Designing a minibinder against Branchiostoma Hypp759

The starting design is a 69-residue minibinder that lays two helices against a largely helical surface of its target, the Hypp759 protein from Branchiostoma.

Target sequence: MCVLKKNNFDSVLKVEIVDSRGQTVRCRKSLLYGQSEFFREKFAKQAIQTEEKTVVTLGEGIRAEDLRSLLEMLKKGRVSSDISKVFRVASVAKKLRFQTALALCRERVLLELGENNCASIARTAHLLNLPDLENAALEFAPNNVNWK

Starting design: SEIERQMAEVKRERIRLQEEYRRLLRDPGGSRRARRRVKRRLEELADIYEELFEELEEEEEEEEEEEEQ

The predicted pose of the binder on its target:
């Protein structure tokens, strides 16, 4: 019986994800398979055929550091209060079809809505095609910024 | 697994509370107290989710260690 070495076992269970700039993220395939339809489809084509290390290359416009932030968010179940970062992560989550991560981003944006940022949030949500967030931000001002 | 079932249940409840929070934002007579209550509950669910995810990762790490031996 052939005994798998630790490194060979890790390559079956792990994936290296590379962006167009050569930056990388390593994580378990099980996390991606359970969370992302994009990776689920990628793994269906690749992982069945080999014990070798799995590598997935990201398209242009998807940065490894934003994917890393997305994965940390999934692990913690919490999202940064830095709205620009939240929207960067939401953009990756939408492109790579991470529905749970998208829901976490939506939650954070809703909780951070205020009179000082609702117009900016509405614009960004519009550009990212997140209509529930856009509508929430547009409705916020009349009801929560009374006379003020 | 049971952990995954519980995580799914937490996700559904967070989505429901997001909708409740949005309704409170639209209500002209909406109470800041009611919004704070929903926000606190969402933070509690985030704590629960993080704990469940850590348990799930520990379970997967134990499986990897057993398979290596």
């Amino acid at each position: 019986m052939c005994v798998l070495k630790k490194n060979n076992f890790d390559s079956v269970l792990k994936v290296e994800i590379v962006d167009s700039r050569g930056q990388t993220v390593r994580c378990r395939k099980s996390l991606l398979y359970g969370q992302s339809e994009f990776f689920r489809e990628k793994f269906a084509k690749q992982a069945i055929q080999t014990e070798e290390k799995t590598v997935v290359t990201l398209g242009e416009g998807i940065r490894a550091e934003d994917l890393r932030s997305l994965l940390e968010m999934l692990k913690k179940g919490r999202v940064s209060s830095d709205i620009s970062k939240v929207f960067r992560v939401a953009s990756v989550a939408k492109k790579l079809r991470f529905q749970t991560a998208l829901a976490l981003c939506r939650e954070r944006v809703l909780l951070e809505l205020g009179e000082n940022n609702c117009a900016s949030i509405a614009r960004t949500a519009h550009l990212l095609n997140l209509p529930d967030l856009e509508n929430a931000a547009l409705e916020f001002a009349p009801n929560n910024v009374n006379w003020k | 697994s049971e952990i995954e079932r519980q995580m799914a249940e937490v996700k559904r409840e967070r989505i429901r509370l997001q909708e409740e929070y949005r309704r409170l934002l639209r209500d002209p007579g909406g109470s800041r107290r009611a919004r704070r209550r929903v926000k606190r509950r969402l933070e509690e669910l985030a704590d629960i989710y993080e704990e469940l995810f850590e348990e799930l990762e520990e379970e997967e790490e134990e499986e990897e260690e057993e398979e290596e031996q």

All structures and outcomes here are computed, and none has been confirmed by experiment.

On the binder's first helix, Arg14 forms a salt bridge with target Glu107, Tyr21 rests against target Leu110 and Leu111, and Leu25 meets target Phe140. The second helix passes over target residues Lys75 to Arg78 and ends near target Phe9 and Leu13. Each new design is made from, and compared with, the best one so far, called the template.

Is predicted binding preserved, improved, or reduced following F53K? Greatly reduced. Binder Phe53 lies against target Leu31 and Lys75, and with lysine in its place the binder has no reliable pose. The likely cost is losing a nonpolar ring while bringing a positive charge beside a target lysine.

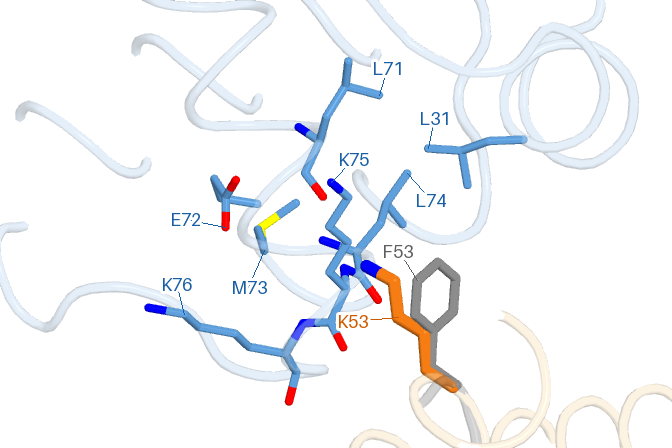
F53K laid onto the template's pose, with the old side chain gray, the new one orange, and target residues including Leu31 and Lys75 blue. Here and below, any dashes link polar atoms that lie close in one sampled model; the text follows the consensus of the predictions, so the two can differ.

Would a design with R22K, Y49I, E60Q and E61D be expected to bind less well than the template? Yes, less well. In the template, binder Tyr49 covers target Gly77 and binder Glu60 hydrogen-bonds to target Ser30, while the other two positions make little contact. The new placement is uncertain, and no single change can be blamed.

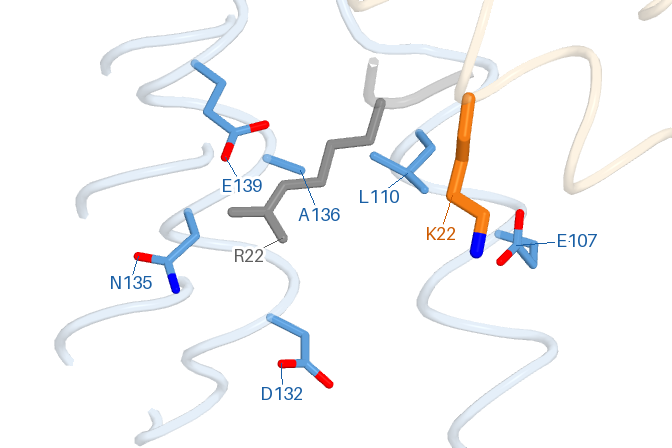
R22K near target Asn135, Ala136 and Glu139.

What do R14T, Y21H, P28Y and F53I do to predicted binding? They weaken it sharply, leaving no dependable pose. Binder Arg14 had reached target Glu107 and the Gly77 backbone, and binder Tyr21 and Phe53 had leaned on target leucines. Binder Pro28 only grazed the target. Several contacts are plausibly disrupted at once.

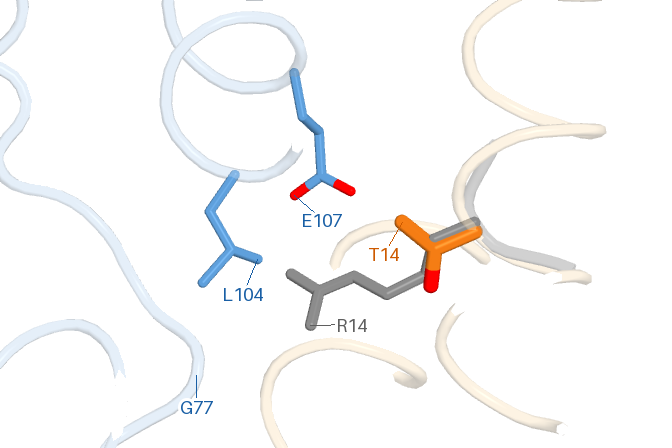
R14T laid onto the template's pose, with target Gly77, Leu104 and Glu107.

Does modelled binding hold, rise, or fall with E43Y? It falls steeply. Binder Glu43 only brushes target Arg78 and Arg108, so direct contacts do not explain the loss, and the new design cannot be placed reliably. Perhaps a negative charge suits this positive neighborhood, or the ring is too bulky.

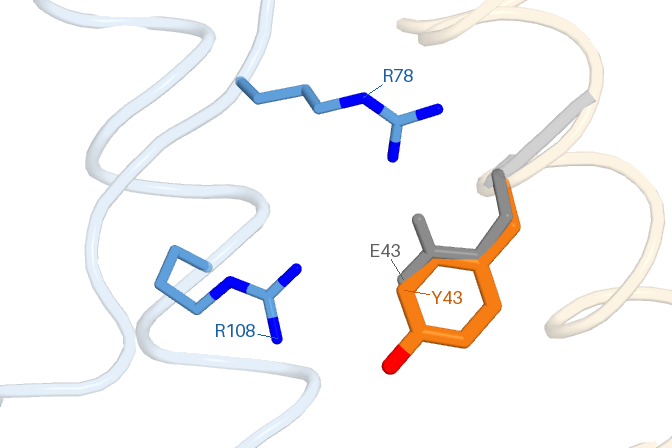
E43Y laid onto the template's pose, with target Arg78 and Arg108.

Would R14F, K39I, A46L and E68W give weaker predicted binding than the template? Yes, far weaker, with no clear pose. Phenylalanine cannot reproduce the polar bonds of binder Arg14, and leucine may crowd target Arg78, where binder Ala46 fitted. Binder Lys39 had touched target Leu111, while binder Glu68 was peripheral. The effects cannot be separated.

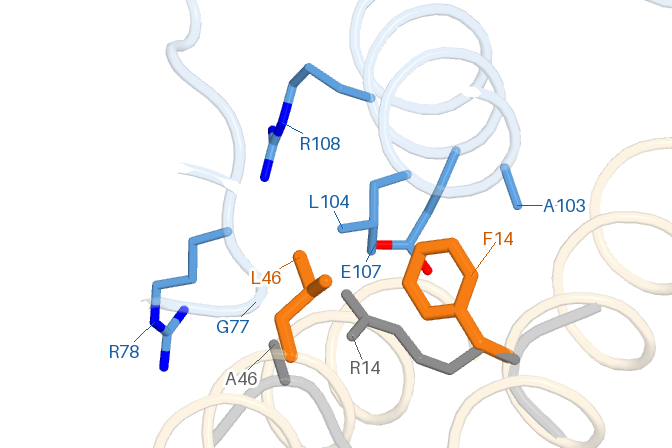
A46L and R14F laid onto the template's pose, with target Gly77, Arg78 and Glu107.

What do R26M and R35L do to computed binding? They weaken it. Binder Arg26 had rested on target Glu139, and binder Arg35 had hydrogen-bonded to target Asn144. Nonpolar replacements probably suit these polar partners poorly, though the new pose is too uncertain to show it.

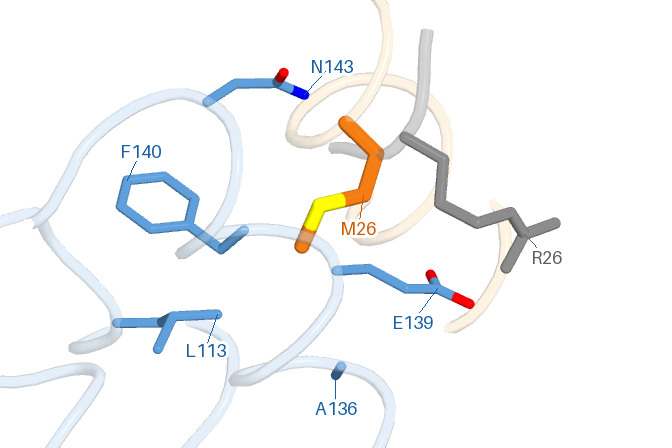
R26M near target Glu139, Phe140 and Asn143.

Is predicted binding preserved, improved, or reduced following L25A? Reduced. Alanine still touches target Phe140, but the backbone hydrogen bonds from binder positions 25 and 26 to target Asn143 disappear, as does the salt bridge from binder Glu50 to target Arg78. Leucine's bulk seems to help seat the binder.

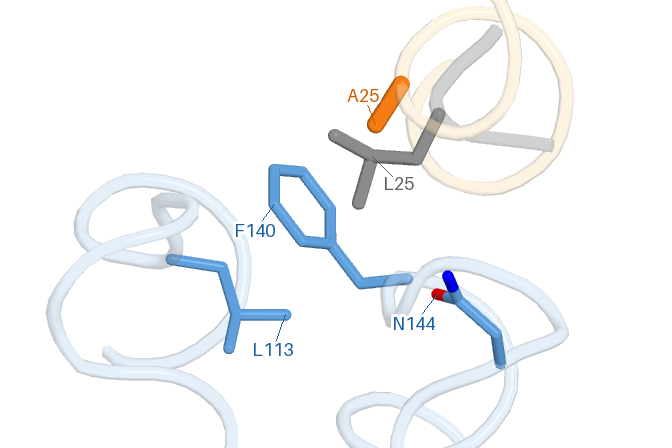
L25A near target Leu113, Phe140 and Asn144.

Would a design with R14N, L42E, E64D and E67L be expected to bind less well? Yes, much less well, and its placement is unresolved. Binder Arg14 and Leu42 had both met target Glu107, so removing the positive partner and adding a negative one could cause repulsion. Binder Glu64 had paired with target Arg28, and binder Glu67 had touched target Phe9.

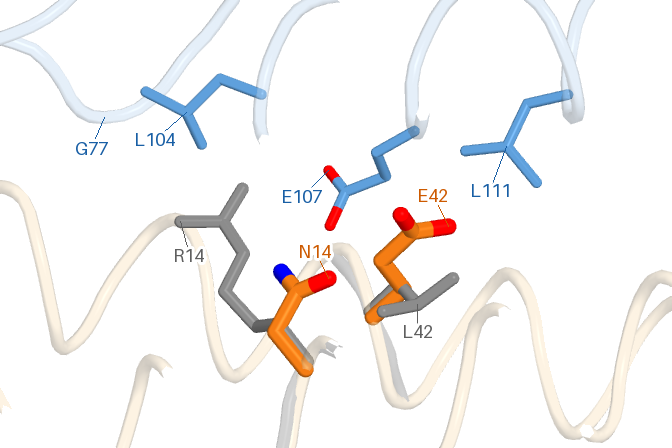
R14N and L42E laid onto the template's pose, with target Gly77, Glu107 and Leu111.

What does E67L alone do to predicted binding? Nothing notable, and the template stays. Binder position 67 loses its contact with target Phe9 at no apparent cost. This suggests that the previous design's loss comes from among its other changes.

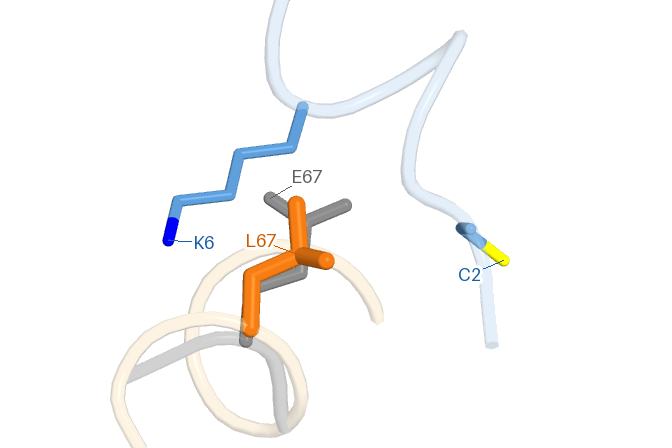
E67L near target Cys2 and Lys6, with the old binder laid onto the new pose.

Does modelled binding hold, rise, or fall with K39R? It rises greatly, and this design becomes the template. Like lysine, arginine lies against target Leu111, but it also hydrogen-bonds to that residue's backbone. Its longer reach and extra donors probably explain the gain, which comes despite the nearby positive charge of target Arg108 and the loss of binder Glu50's salt bridge with target Arg78.

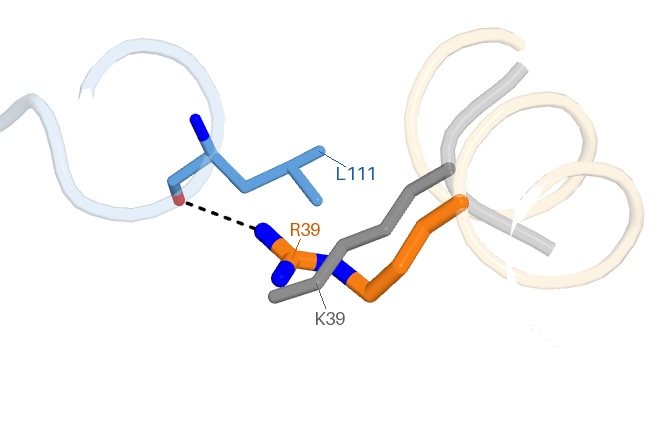
K39R beside target Leu111.

Would the R26L design be predicted to bind less well than this template? Yes, less well. Binder Arg26 forms a salt bridge with target Glu139 and a backbone hydrogen bond to target Asn143, whereas leucine hardly reaches either. Binder Tyr49 also slips off target Gly77. The lost charge pairing is a likely cause, consistent with the earlier design containing R26M.

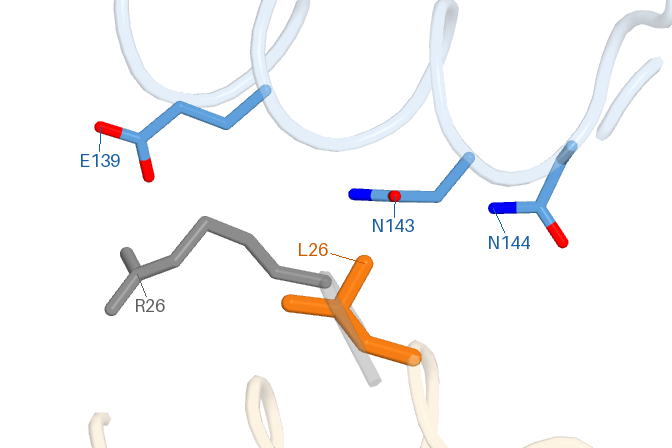
R26L near target Glu139, Asn143 and Asn144.

What do Q6R, R22Q, G29E and Y49W do to predicted binding? They strengthen it greatly, and all four enter the template. Binder Trp49 keeps tyrosine's contact with target Gly77, extends to target Thr100, and hydrogen-bonds to the backbone of target Leu74, as its larger ring and NH donor would allow. Binder Gln22 gives up a salt bridge with target Glu139 but gains contact with target Leu110. Binder positions 6 and 29 make no lasting contact, so the other two are likelier contributors, though neither is isolated.

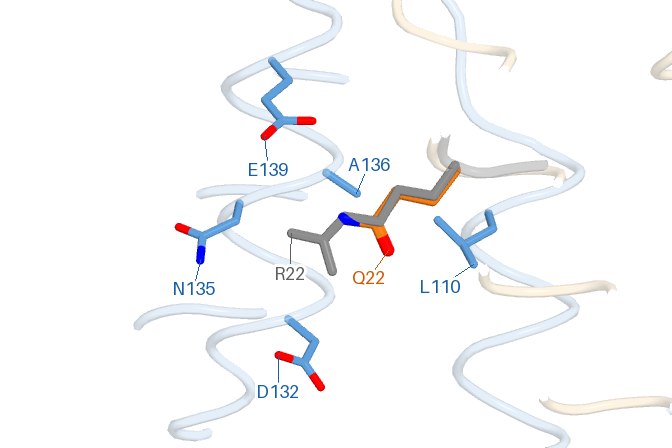
R22Q near target Leu110, Ala136 and Glu139.

Is computed binding preserved, improved, or reduced following W49R and E57A? Greatly reduced. Binder Arg49 retains the hydrogen bond to target Leu74 but loses the packing against target Gly77 and Thr100, and binder Ala46, Phe53 and Glu60 also lose contacts. Since binder Glu57 had only skimmed target Lys75, the missing ring is the stronger suspect.

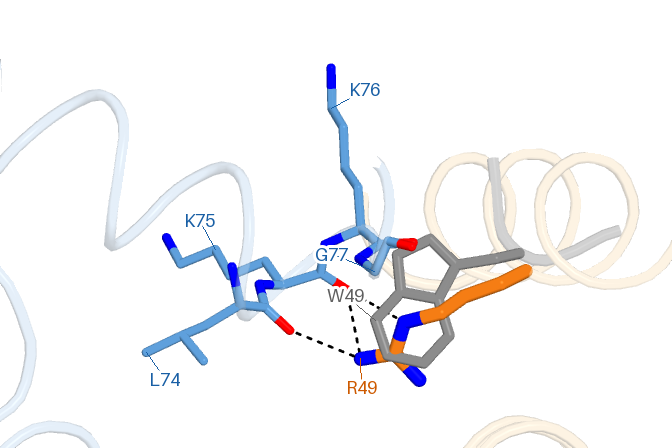
W49R near target Leu74 to Gly77, with the old binder laid onto the new pose.

Would W49I, F53Y, E61Y and E68F give weaker predicted binding than the template? Yes, far weaker, with no trustworthy pose. Isoleucine lacks the ring and donor of binder Trp49, and tyrosine adds a hydroxyl where binder Phe53 had nestled against target Leu31, Leu74 and Lys75. Either could hurt, as could replacing binder Glu61 near target Arg28 or binder Glu68 against target Phe9.

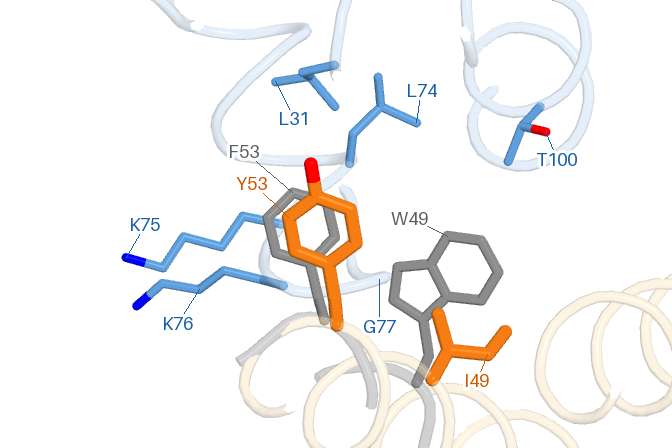
W49I and F53Y laid onto the template's pose, with target Leu31, Leu74, Gly77 and Thr100.

What do Q22R and W49Y do to modelled binding? They weaken it. Binder Arg22 regains its salt bridge with target Glu139 but leaves target Leu110. Binder Tyr49 touches only target Gly77, and binder Phe53 loses contact with target Leu74. This reversal supports the value of binder Gln22 and Trp49 as a pair, without dividing the credit.

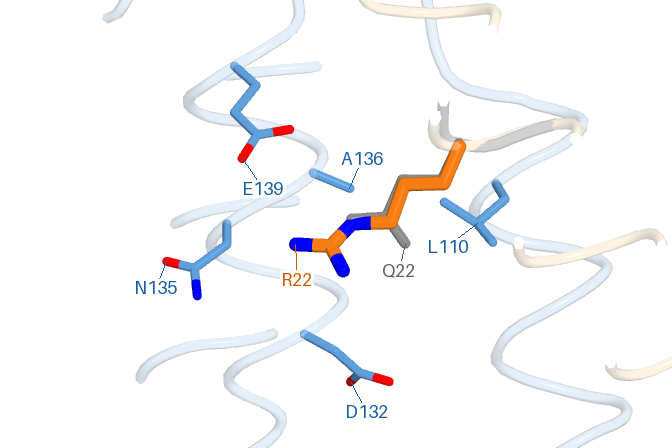
Q22R near target Leu110, Ala136 and Glu139.

Does predicted binding hold, rise, or fall with Y21M and E64F? It rises, and both changes join the template. Binder Glu64 had paired with target Arg28 but sat near the like charge of target Asp10. Phenylalanine instead spreads over target Asn8, Phe9, Val12 and Leu13, a mostly nonpolar patch that should suit a ring. Binder Met21 touches target Leu110 and Leu111 more lightly than tyrosine did, while binder Leu25 gains contact with target Leu110 and a backbone hydrogen bond with target Ala141. Either change could contribute.

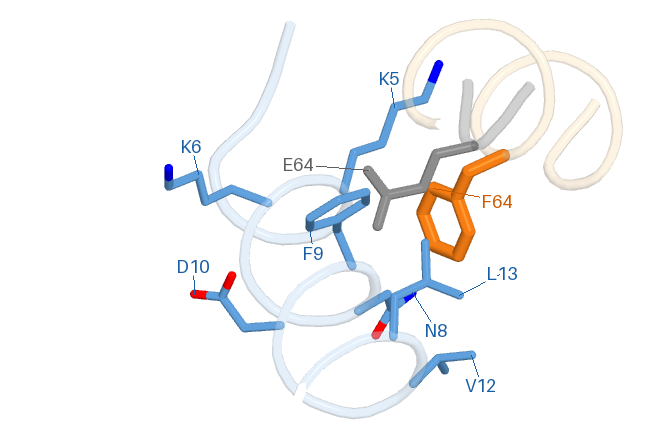
E64F near target Asn8, Phe9, Asp10, Val12 and Leu13.

Would a design with E19L and E68N be expected to bind less well? No, about as well, and neither change is kept. Binder position 19 only grazes target Arg106 with either side chain, and binder position 68 loses just a faint contact with target Asn8. Both appear peripheral.

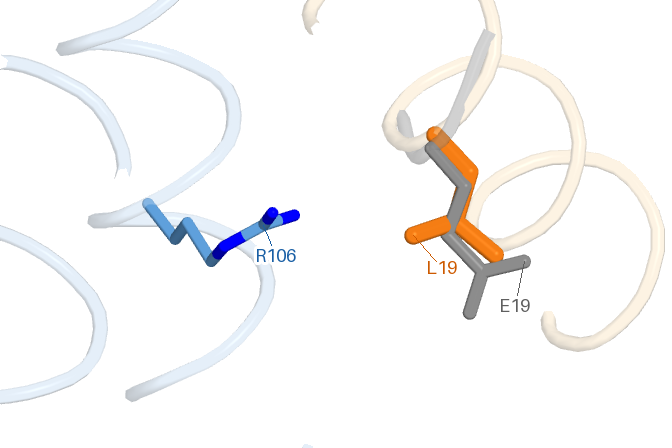
E19L beside target Arg106.

What do R6Q, P28R, A46S and F64E do to predicted binding? They weaken it. The binder's new Arg28 pairs with target Glu115, its Ser46 hydrogen-bonds to the backbone of target Gly77, and its position 6 still makes no steady contact. Binder Glu64 recovers the salt bridge with the target's Arg28 but gives up target Asn8, Phe9 and Val12, and binder Leu25 loses its bond with target Ala141. These losses may outweigh the new polar contacts, though no change is isolated.

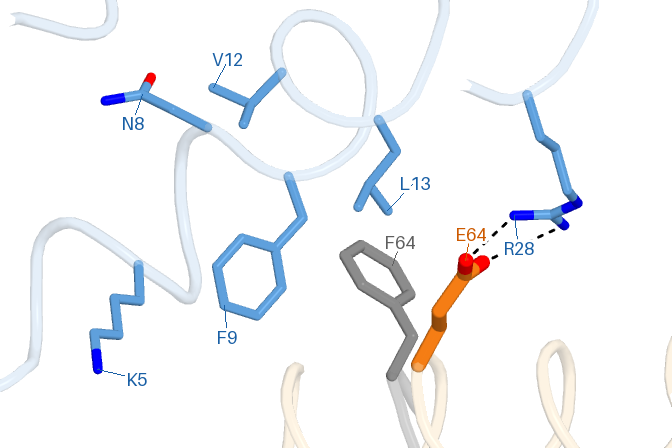
F64E near target Phe9, Val12, Leu13 and Arg28.

Is predicted binding preserved, improved, or reduced following F53D? Greatly reduced, with no reliable placement. Binder Phe53 had lain against target Leu31 and Lys75. Since aspartate and lysine each cause a large loss here, the site appears to need the ring's nonpolar surface, which neither charge replaces.

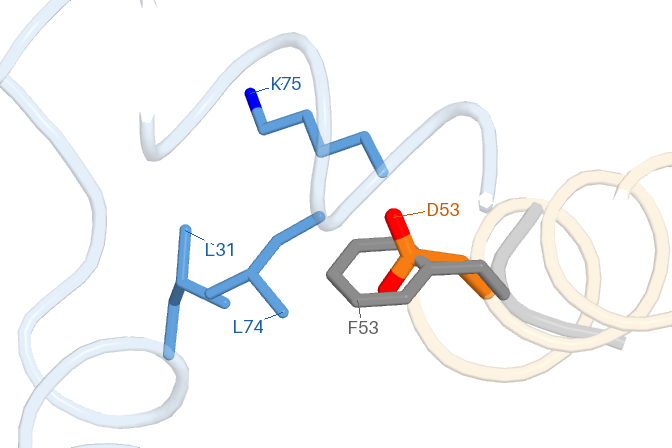
F53D laid onto the template's pose, with target Leu31, Leu74 and Lys75.

The best design overall carries Q6R, Y21M, R22Q, G29E, K39R, Y49W and E64F. It is predicted to bind far better than the starting design, and its interface is modelled with confidence.

Final design: SEIERRMAEVKRERIRLQEEMQRLLRDPEGSRRARRRVRRRLEELADIWEELFEELEEEEEEEFEEEEQ

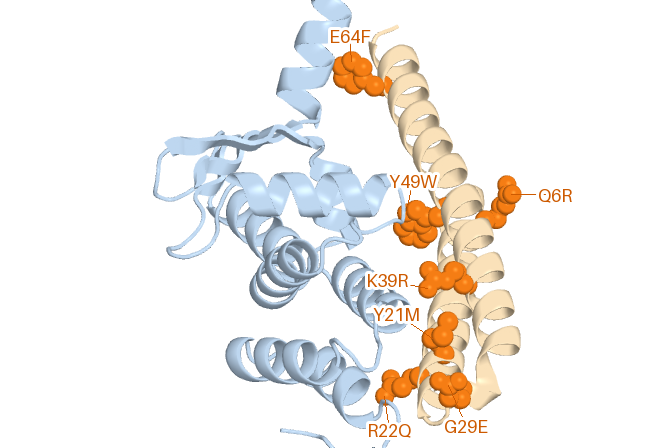
The whole final complex, with the target pale blue, the binder pale orange, and side chains that differ from the start as orange spheres.

On the binder's second helix, the predictions favor arginine at 39 to reach the backbone of target Leu111, phenylalanine at 53 against target Leu31 and Lys75, and glutamate over tyrosine at 43. On the first helix, they favor leucine's bulk at 25 against target Phe140 and arginine at 26 beside target Glu139. Each of these preferences rests on a single change.

Combined changes suggest, less firmly, tryptophan at binder position 49 across target Gly77 and Thr100, glutamine at 22 against target Leu110, phenylalanine at 64 on the patch around target Phe9 and Val12, and arginine at 14 facing target Glu107.

The predictions disfavor a charge at binder position 53, a small side chain at 25, a nonpolar one at 26, and probably the loss of the ring at 49. The changes at binder positions 19 and 67, and asparagine at 68, bring no predicted gain, so the fringe of the interface seems to offer less than the positions already seated against the target.